The binder covers a patch of β-strands and adjoining loops on the large ribosomal subunit protein uL6, a surface that offers exposed backbone, small hydrophobic spots and several charged side chains.

Target sequence: MIKGVTKGFQYKMRAVYAHFPINCVINPEGTQVEIRNFLGEKYIRKVEMAEGVKISTSTKQKDELILEGNDLEAVSQSAASVQQSTTVKKKDIRKFLDGIYVSEKTTVIQED

The binder is a nanobody, numbered sequentially along its chain, and it starts as: EVQLVESGGGLVQAGGSLRLSCVASGITLGDYNTAWYRQPPGNERDWVATIYDDETDYADSVKGRFTVSRDNAKNTLYLQMNSLEPEDTATYYCWDQRNKIWGQGTLVTVSS

Backbone model:
Amino acid sequence: MIKGVTKGFQYKMRAVYAHFPINCVINPEGTQVEIRNFLGEKYIRKVEMAEGVKISTSTKQKDELILEGNDLEAVSQSAASVQQSTTVKKKDIRKFLDGIYVSEKTTVIQED
Amino acid sequence: EVQLVESGGGLVQAGGSLRLSCVASGITLGDYNTAWYRQPPGNERDWVATIYDDETDYADSVKGRFTVSRDNAKNTLYLQMNSLEPEDTATYYCWDQRNKIWGQGTLVTVSS
């Protein structure tokens, strides 16, 4: 058992859209994201991060979200919730693959 | 360097109006989500209003009384506060989602 070492996990996600830019509004605590303008809809999709998970907008890449936490399952679950919030259930004939998708998964080792 | 500087706070009687300003440097406000938050004395910060892609959203407690707007030529975010109530007494903060920065805050005191 290695004391004083904590694993951090980071998922990067990318918003993909053809005509309606997806706008992600994130609270300052990084605990909730609102997904707006998905396929031009006025309906707002609200996704809560799991305990210990923070979401933010990338400063380097447009349309990129970063999810971070010390519990892999929590980070993975939060990313899945974001991705599933933009899943088109049926009948949408446009088939543009619009959505928010995981693009990168990284493990970061942190010392106490 | 990215900075947000709020101004326009002060003492006002109930029923009065104030207009707050948030001047940004180092970023262009018109491209990204910015918001107003407020922190009543002894309490946590509460969301007030968000402006994104020329759309606005408001907390229920301020709808119809407050208006958020933006002047891109001056790189300035505004909060017009009308029909002020003592419960609106707080330090008001500007928040930029992309850079995850706060302004210093401007105090609004609403007296009975």
């Amino acid at each position: 058992m290695i004391k004083g070492v904590t694993k951090g996990f980071q998922y990067k996600m990318r918003a993909v859209y053809a005509h309606f830019p997806i706008n992600c509004v994130i609270n300052p605590e990084g605990t909730q994201v609102e997904i707006r303008n998905f396929l031009g809809e006025k309906y707002i999709r609200k996704v809560e991060m799991a305990e210990g998970v923070k979401i933010s907008t990338s400063t380097k890449q447009k349309d990129e979200l970063i999810l971070e936490g010390n519990d892999l399952e929590a980070v993975s679950q939060s990313a899945a919730s974001v991705q599933q919030s933009t899943t088109v259930k049926k009948k949408d004939i446009r088939k543009f693959l619009d959505g928010i998708y995981v693009s990168e998964k990284t493990t970061v080792i942190q010392e106490d | 360097e990215v900075q947000l500087v709020e101004s326009g706070g002060g003492l006002v009687q109930a029923g009065g109006s104030l207009r707050l300003s948030c001047v940004a440097s180092g970023i262009t406000l018109g491209d990204y989500n910015t918001a107003w938050y407020r922190q009543p004395p002894g309490n946590e910060r509460d969301w007030v209003a968000t402006i994104y892609d020329d759309e606005t959203d408001y907390a229920d407690s301020v709808k119809g009384r407050f208006t958020v707007s933006r002047d891109n030529a001056k790189n300035t975010l505004y909060l017009q506060m009308n029909s002020l109530e003592p419960e609106d007494t707080a330090t008001y903060y500007c928040w930029d989602q992309r850079n995850k920065i706060w302004g210093q805050g401007t105090l609004v005191t609403v007296s009975s």

All structures and binding effects here are computed rather than measured, so they may be mistaken.

The first trial makes D57->Q + W95->V + Q97->I + K100->Q in the binder. In CDR2, D57 forms a salt bridge with target R36. In CDR3, W95 rests on target P28, Q97 hydrogen-bonds to the backbone of target C24 and I26, and K100 lies against target S56. In summary, the prediction is a large setback. The variant has no reliable placement, plausibly because it gives up a charge pair, a broad ring and backbone hydrogen bonds all at once.

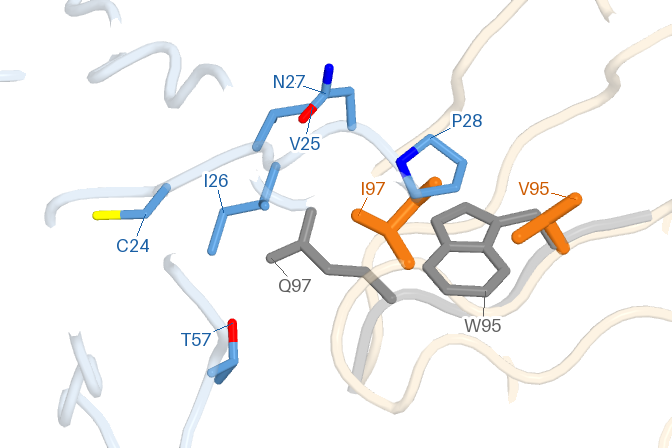
Q97->I and W95->V overlaid on the earlier pose near target C24 to P28, with old side chains gray, new ones orange and target residues blue. These views use one predicted model apiece and draw its polar contacts as dashes; only those that persist from model to model count as bonds in the text.

The second trial, R98->S, changes a CDR3 arginine that hydrogen-bonds to the backbone of target T59. This variant is predicted to bind far less tightly than the starting design. Its position becomes uncertain, and serine is probably too short to reach that loop.

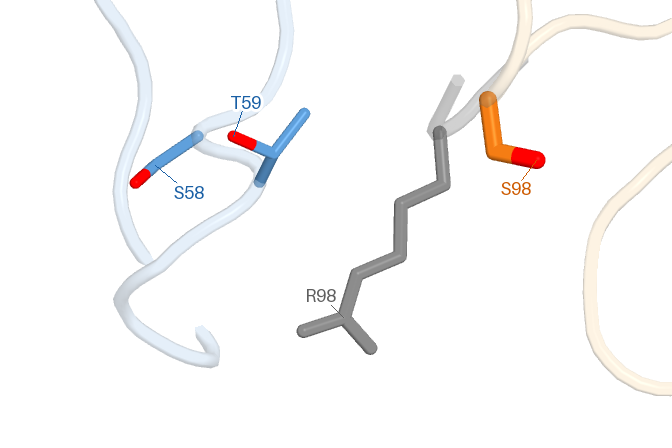
R98->S beside target S58 and T59.

Next, D31->N + Y32->A alters two CDR1 residues that make no lasting contact with the target. The variant behaves as a weaker binder in the model. No dependable pose emerges, and the contacts do not explain why.

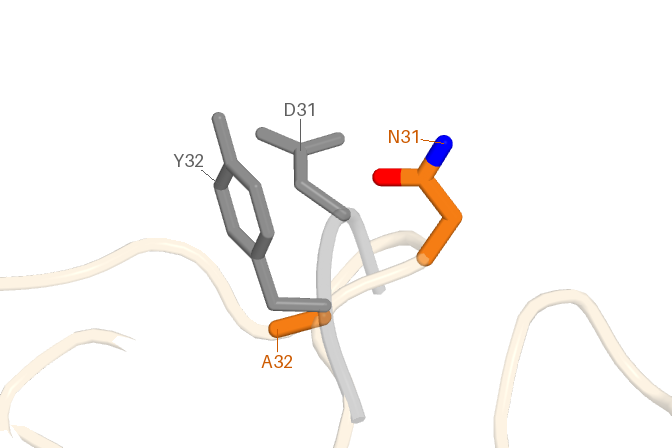
D31->N and Y32->A overlaid on the earlier pose, with no target residue close enough to draw.

N33->R + Y52->S + D57->T + R98->S spans all three CDRs. N33 hydrogen-bonds to target N23 and the C24 backbone, Y52 lies against target N23 and R36, D57 pairs with target R36, and R98 holds target T59. The predicted effect is to weaken binding greatly. The binder finds no settled position, and since R98->S does that alone, we learn little about the other three mutations.

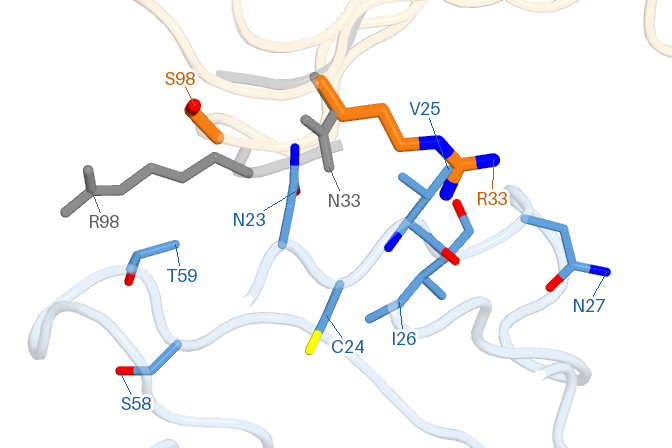
N33->R and R98->S overlaid on the earlier pose near target N23 to N27, S58 and T59.

Y52->H + K100->R replaces the tyrosine that hydrogen-bonds to target R36 and the lysine beside target S56. If you make this pair, predicted binding goes up, and the variant becomes the best design so far. H52 gives up target R36 but hydrogen-bonds to target N23, while R100 still touches target S56. The new hydrogen bond may help, though either mutation could account for the gain.

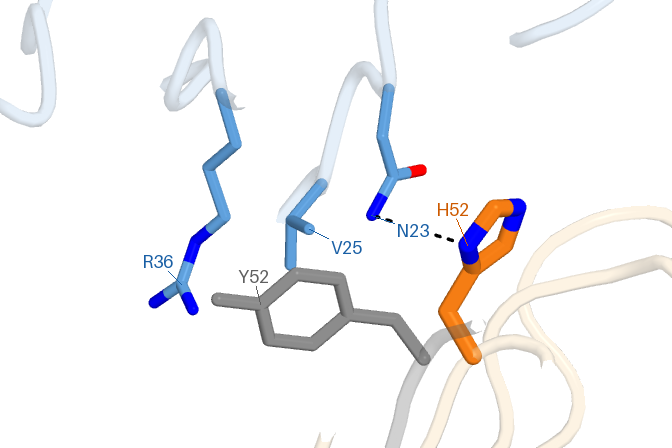
Y52->H among target N23, V25 and R36.

On that design comes D57->N + Q97->N + R98->Q + N99->G. D57 pairs with target R36, Q97 bonds to the target strand, R98 holds target T59, and N99 only grazes it. The computed result is a major setback. The model cannot place the variant with confidence. Although the substitutions at 57, 97 and 98 stay polar, they lose charge or reach, which these contacts probably need.

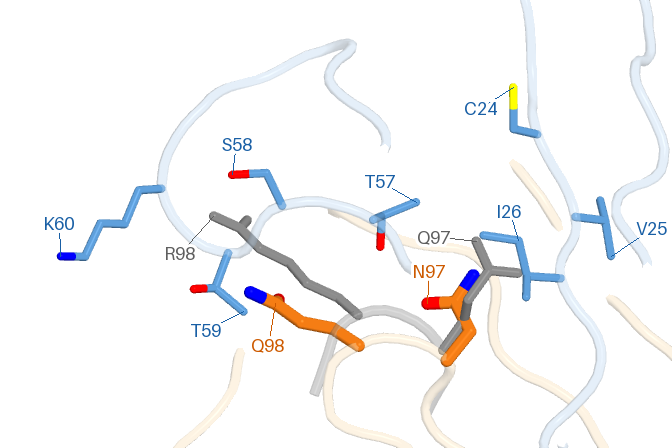
Q97->N and R98->Q overlaid on the earlier pose near target C24 to I26 and T57 to K60.

The following trial is T34->M + H52->Y + E55->D + N99->Y. Here T34 and E55 have no stable target contact, H52 bonds to target N23, and N99 brushes target T59. The variant is predicted to bind more tightly and becomes the best design so far, keeping R100. The restored Y52 covers target N23, V25 and R36 and hydrogen-bonds to R36, Y99 leans on target T59, and M34 and D55 make no regular contact. Elsewhere, binder D31 forms a salt bridge with target K62, binder Y32 settles against that lysine, and binder D53 bonds to target N23. The broader interface likely explains the gain, but no single mutation can claim it.

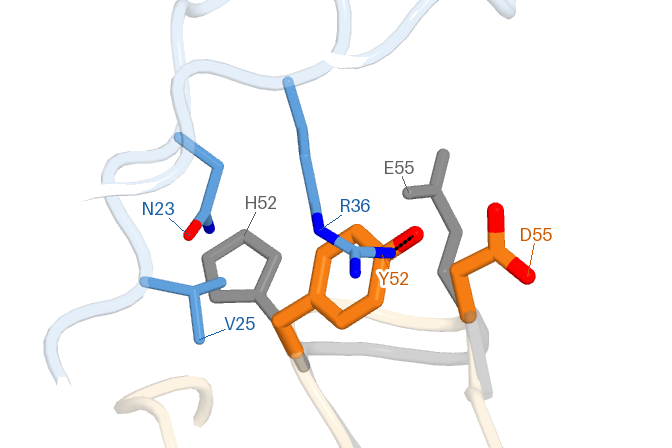
H52->Y and E55->D, with target N23, V25 and R36.

Q97->F replaces the glutamine that bonds to the backbone of target C24 and I26, touches target V25, and now also bonds to target T57. In the model this variant is severely compromised. It has no trustworthy pose. A strand's exposed backbone wants hydrogen-bond partners, and phenylalanine can supply none from its side chain.

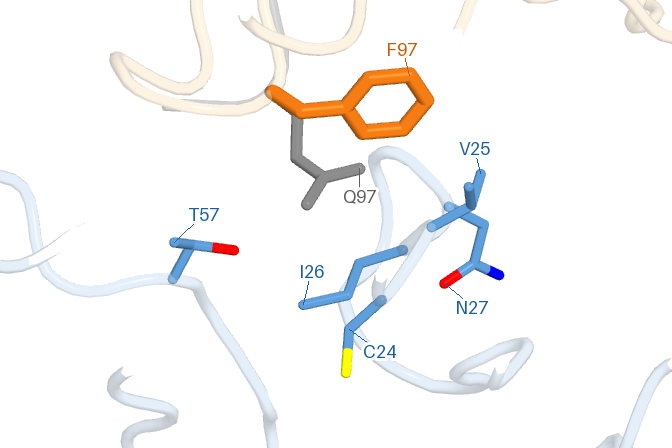
Q97->F overlaid on the earlier pose near target C24 to N27 and T57.

R98->S is now tried on the best design so far, where the arginine both bonds to target T59 and lies along it. The mutation is predicted to weaken binding sharply. The pose is again unresolved, suggesting that the added contacts nearby cannot stand in for the arginine.

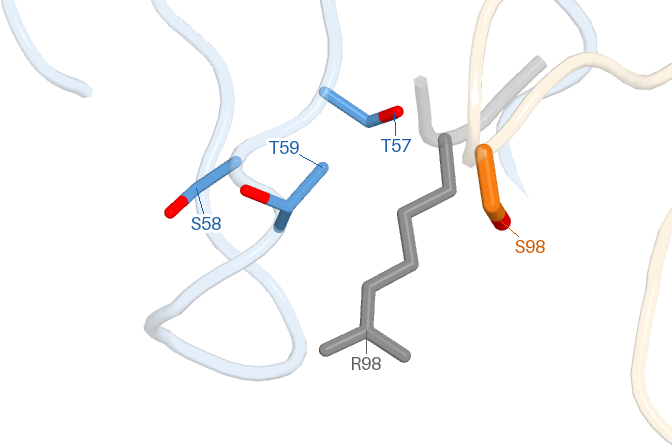
R98->S beside target T57, S58 and T59.

In T50->L + D53->Q + W95->I + Q97->L, the outgoing T50 skims target V25, D53 engages target N23 and K62, W95 covers target I26 to P28, and Q97 bonds to the strand. With these mutations, predicted binding falls steeply. No clear docking position remains. Aliphatic side chains may be poor substitutes for a flat ring and an amide, though their effects cannot be separated.

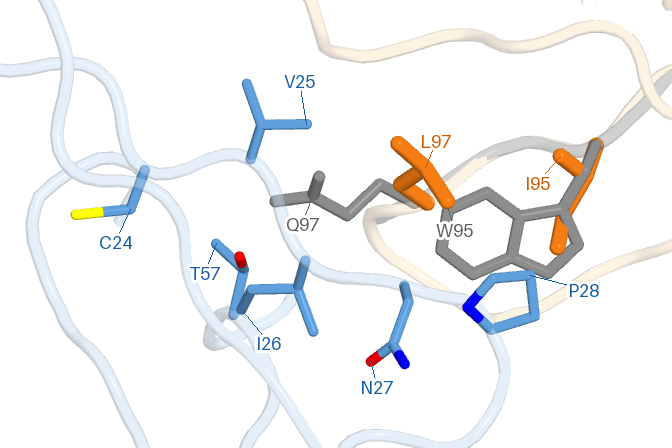
Q97->L and W95->I overlaid on the earlier pose near target C24 to P28 and T57.

D31->P + W95->Y changes the partner of target K62 and the ring over target I26, N27 and P28. The model reports a large setback. It offers no reliable pose. Proline removes a charge and constrains CDR1, while tyrosine covers less surface than tryptophan, so either could be responsible.

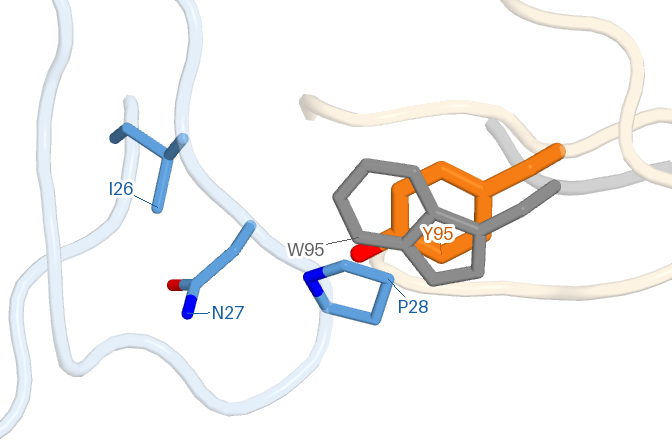
W95->Y beside target I26, N27 and P28.

D31->S + R98->V changes the residues holding target K62 and T59. This variant is expected to bind much less tightly than the best design so far. The binder shifts: V98 touches target T59 without a hydrogen bond, and S31, Y32 and D53 lose their contacts with target K62. The bond to the T59 backbone may help hold the binder in register.

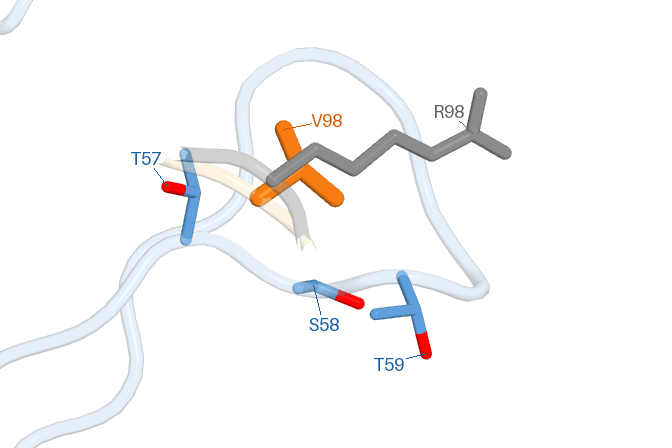
R98->V beside target T57, S58 and T59.

T50->I + Y52->L + D57->G + R98->M alters the light touch on target V25, both partners of target R36, and the bond to target T59. The variant behaves as a poorer binder in the prediction. I50, L52 and M98 touch target V25, N23 and T59 respectively, but G57 makes no lasting contact and binder D53 loses its bond to target N23. Nonpolar contact apparently does not repay the lost hydrogen bonds and salt bridge.

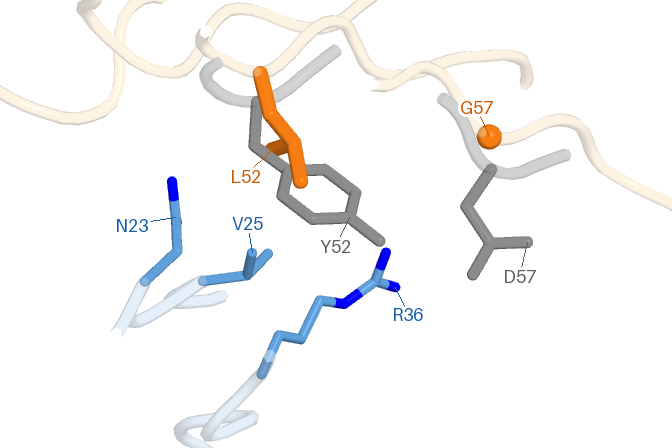
Y52->L and D57->G among target N23, V25 and R36.

Y32->N replaces the CDR1 ring that rests against target K62. The computed effect is to strengthen binding, and this becomes the best design so far. N32 makes no consistent target contact, so the contacts leave the gain unexplained. Nor is it a rule that smaller is better here, since the earlier variant containing Y32->A lost ground.

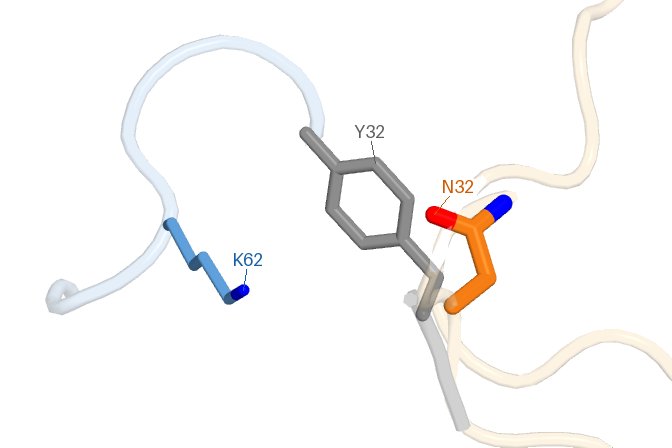
Y32->N near target K62.

Y52->R replaces the tyrosine spanning target N23, V25 and R36. Make this mutation and predicted binding drops heavily. The binder cannot be placed reliably, perhaps because a positive charge now faces target R36 and the ring is gone.

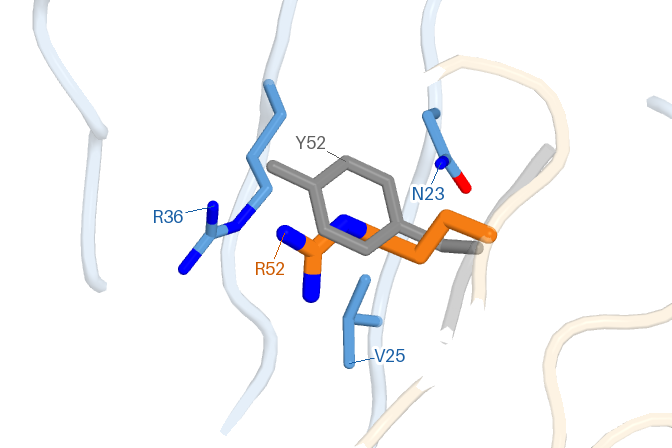
Y52->R among target N23, V25 and R36.

Y52->H + Q97->N changes the same tyrosine and the glutamine bonded to the backbone of target C24 and I26. The predicted outcome is a large setback. The pose is indeterminate. Histidine at 52 was tolerated earlier, so suspicion falls on asparagine, which is one carbon shorter than glutamine, though it is not tested alone.

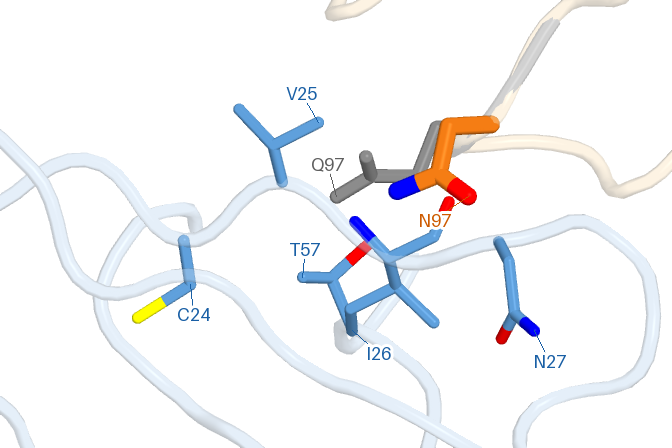
Q97->N overlaid on the earlier pose near target C24 to N27 and T57.

The best design overall carries Y32->N + T34->M + E55->D + N99->Y + K100->R. It has a confidently modelled interface and is predicted to bind far better than the start.

Final sequence: EVQLVESGGGLVQAGGSLRLSCVASGITLGDNNMAWYRQPPGNERDWVATIYDDDTDYADSVKGRFTVSRDNAKNTLYLQMNSLEPEDTATYYCWDQRYRIWGQGTLVTVSS

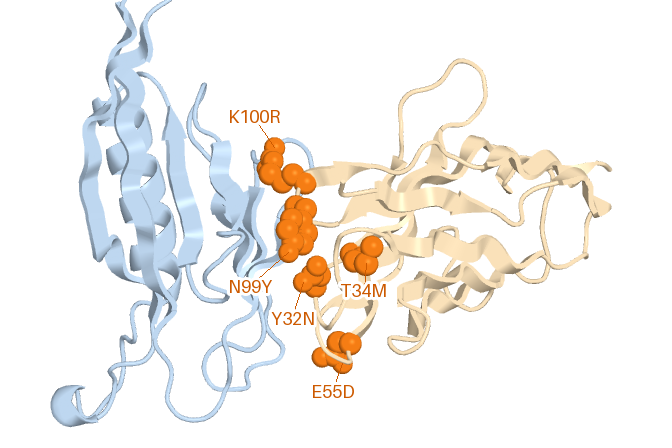
The final complex, with the target pale blue, the binder pale orange and the changed side chains as orange spheres.

The predictions favor a binder that satisfies this target's exposed backbone. Keep Q97 for the backbone of target C24 and I26, and R98 for that of target T59. Binder N33 adds bonds to target N23 and C24, and R100 reaches the backbone of target P28. Aromatic residues cover the small packing sites: W95, Y37 and W102 around target P28, Y52 across target N23, V25 and R36, and Y99 on target T59. Acidic D57 and D31 complement target R36 and K62, while D53 bonds to target N23.

The single mutations give the firmest guidance: the predictions favor asparagine over tyrosine at binder position 32, and disfavor phenylalanine at 97, serine at 98 and arginine at 52. The combined trials also advise against shrinking W95, removing the charge of D57, or trading polar contacts for hydrophobic ones.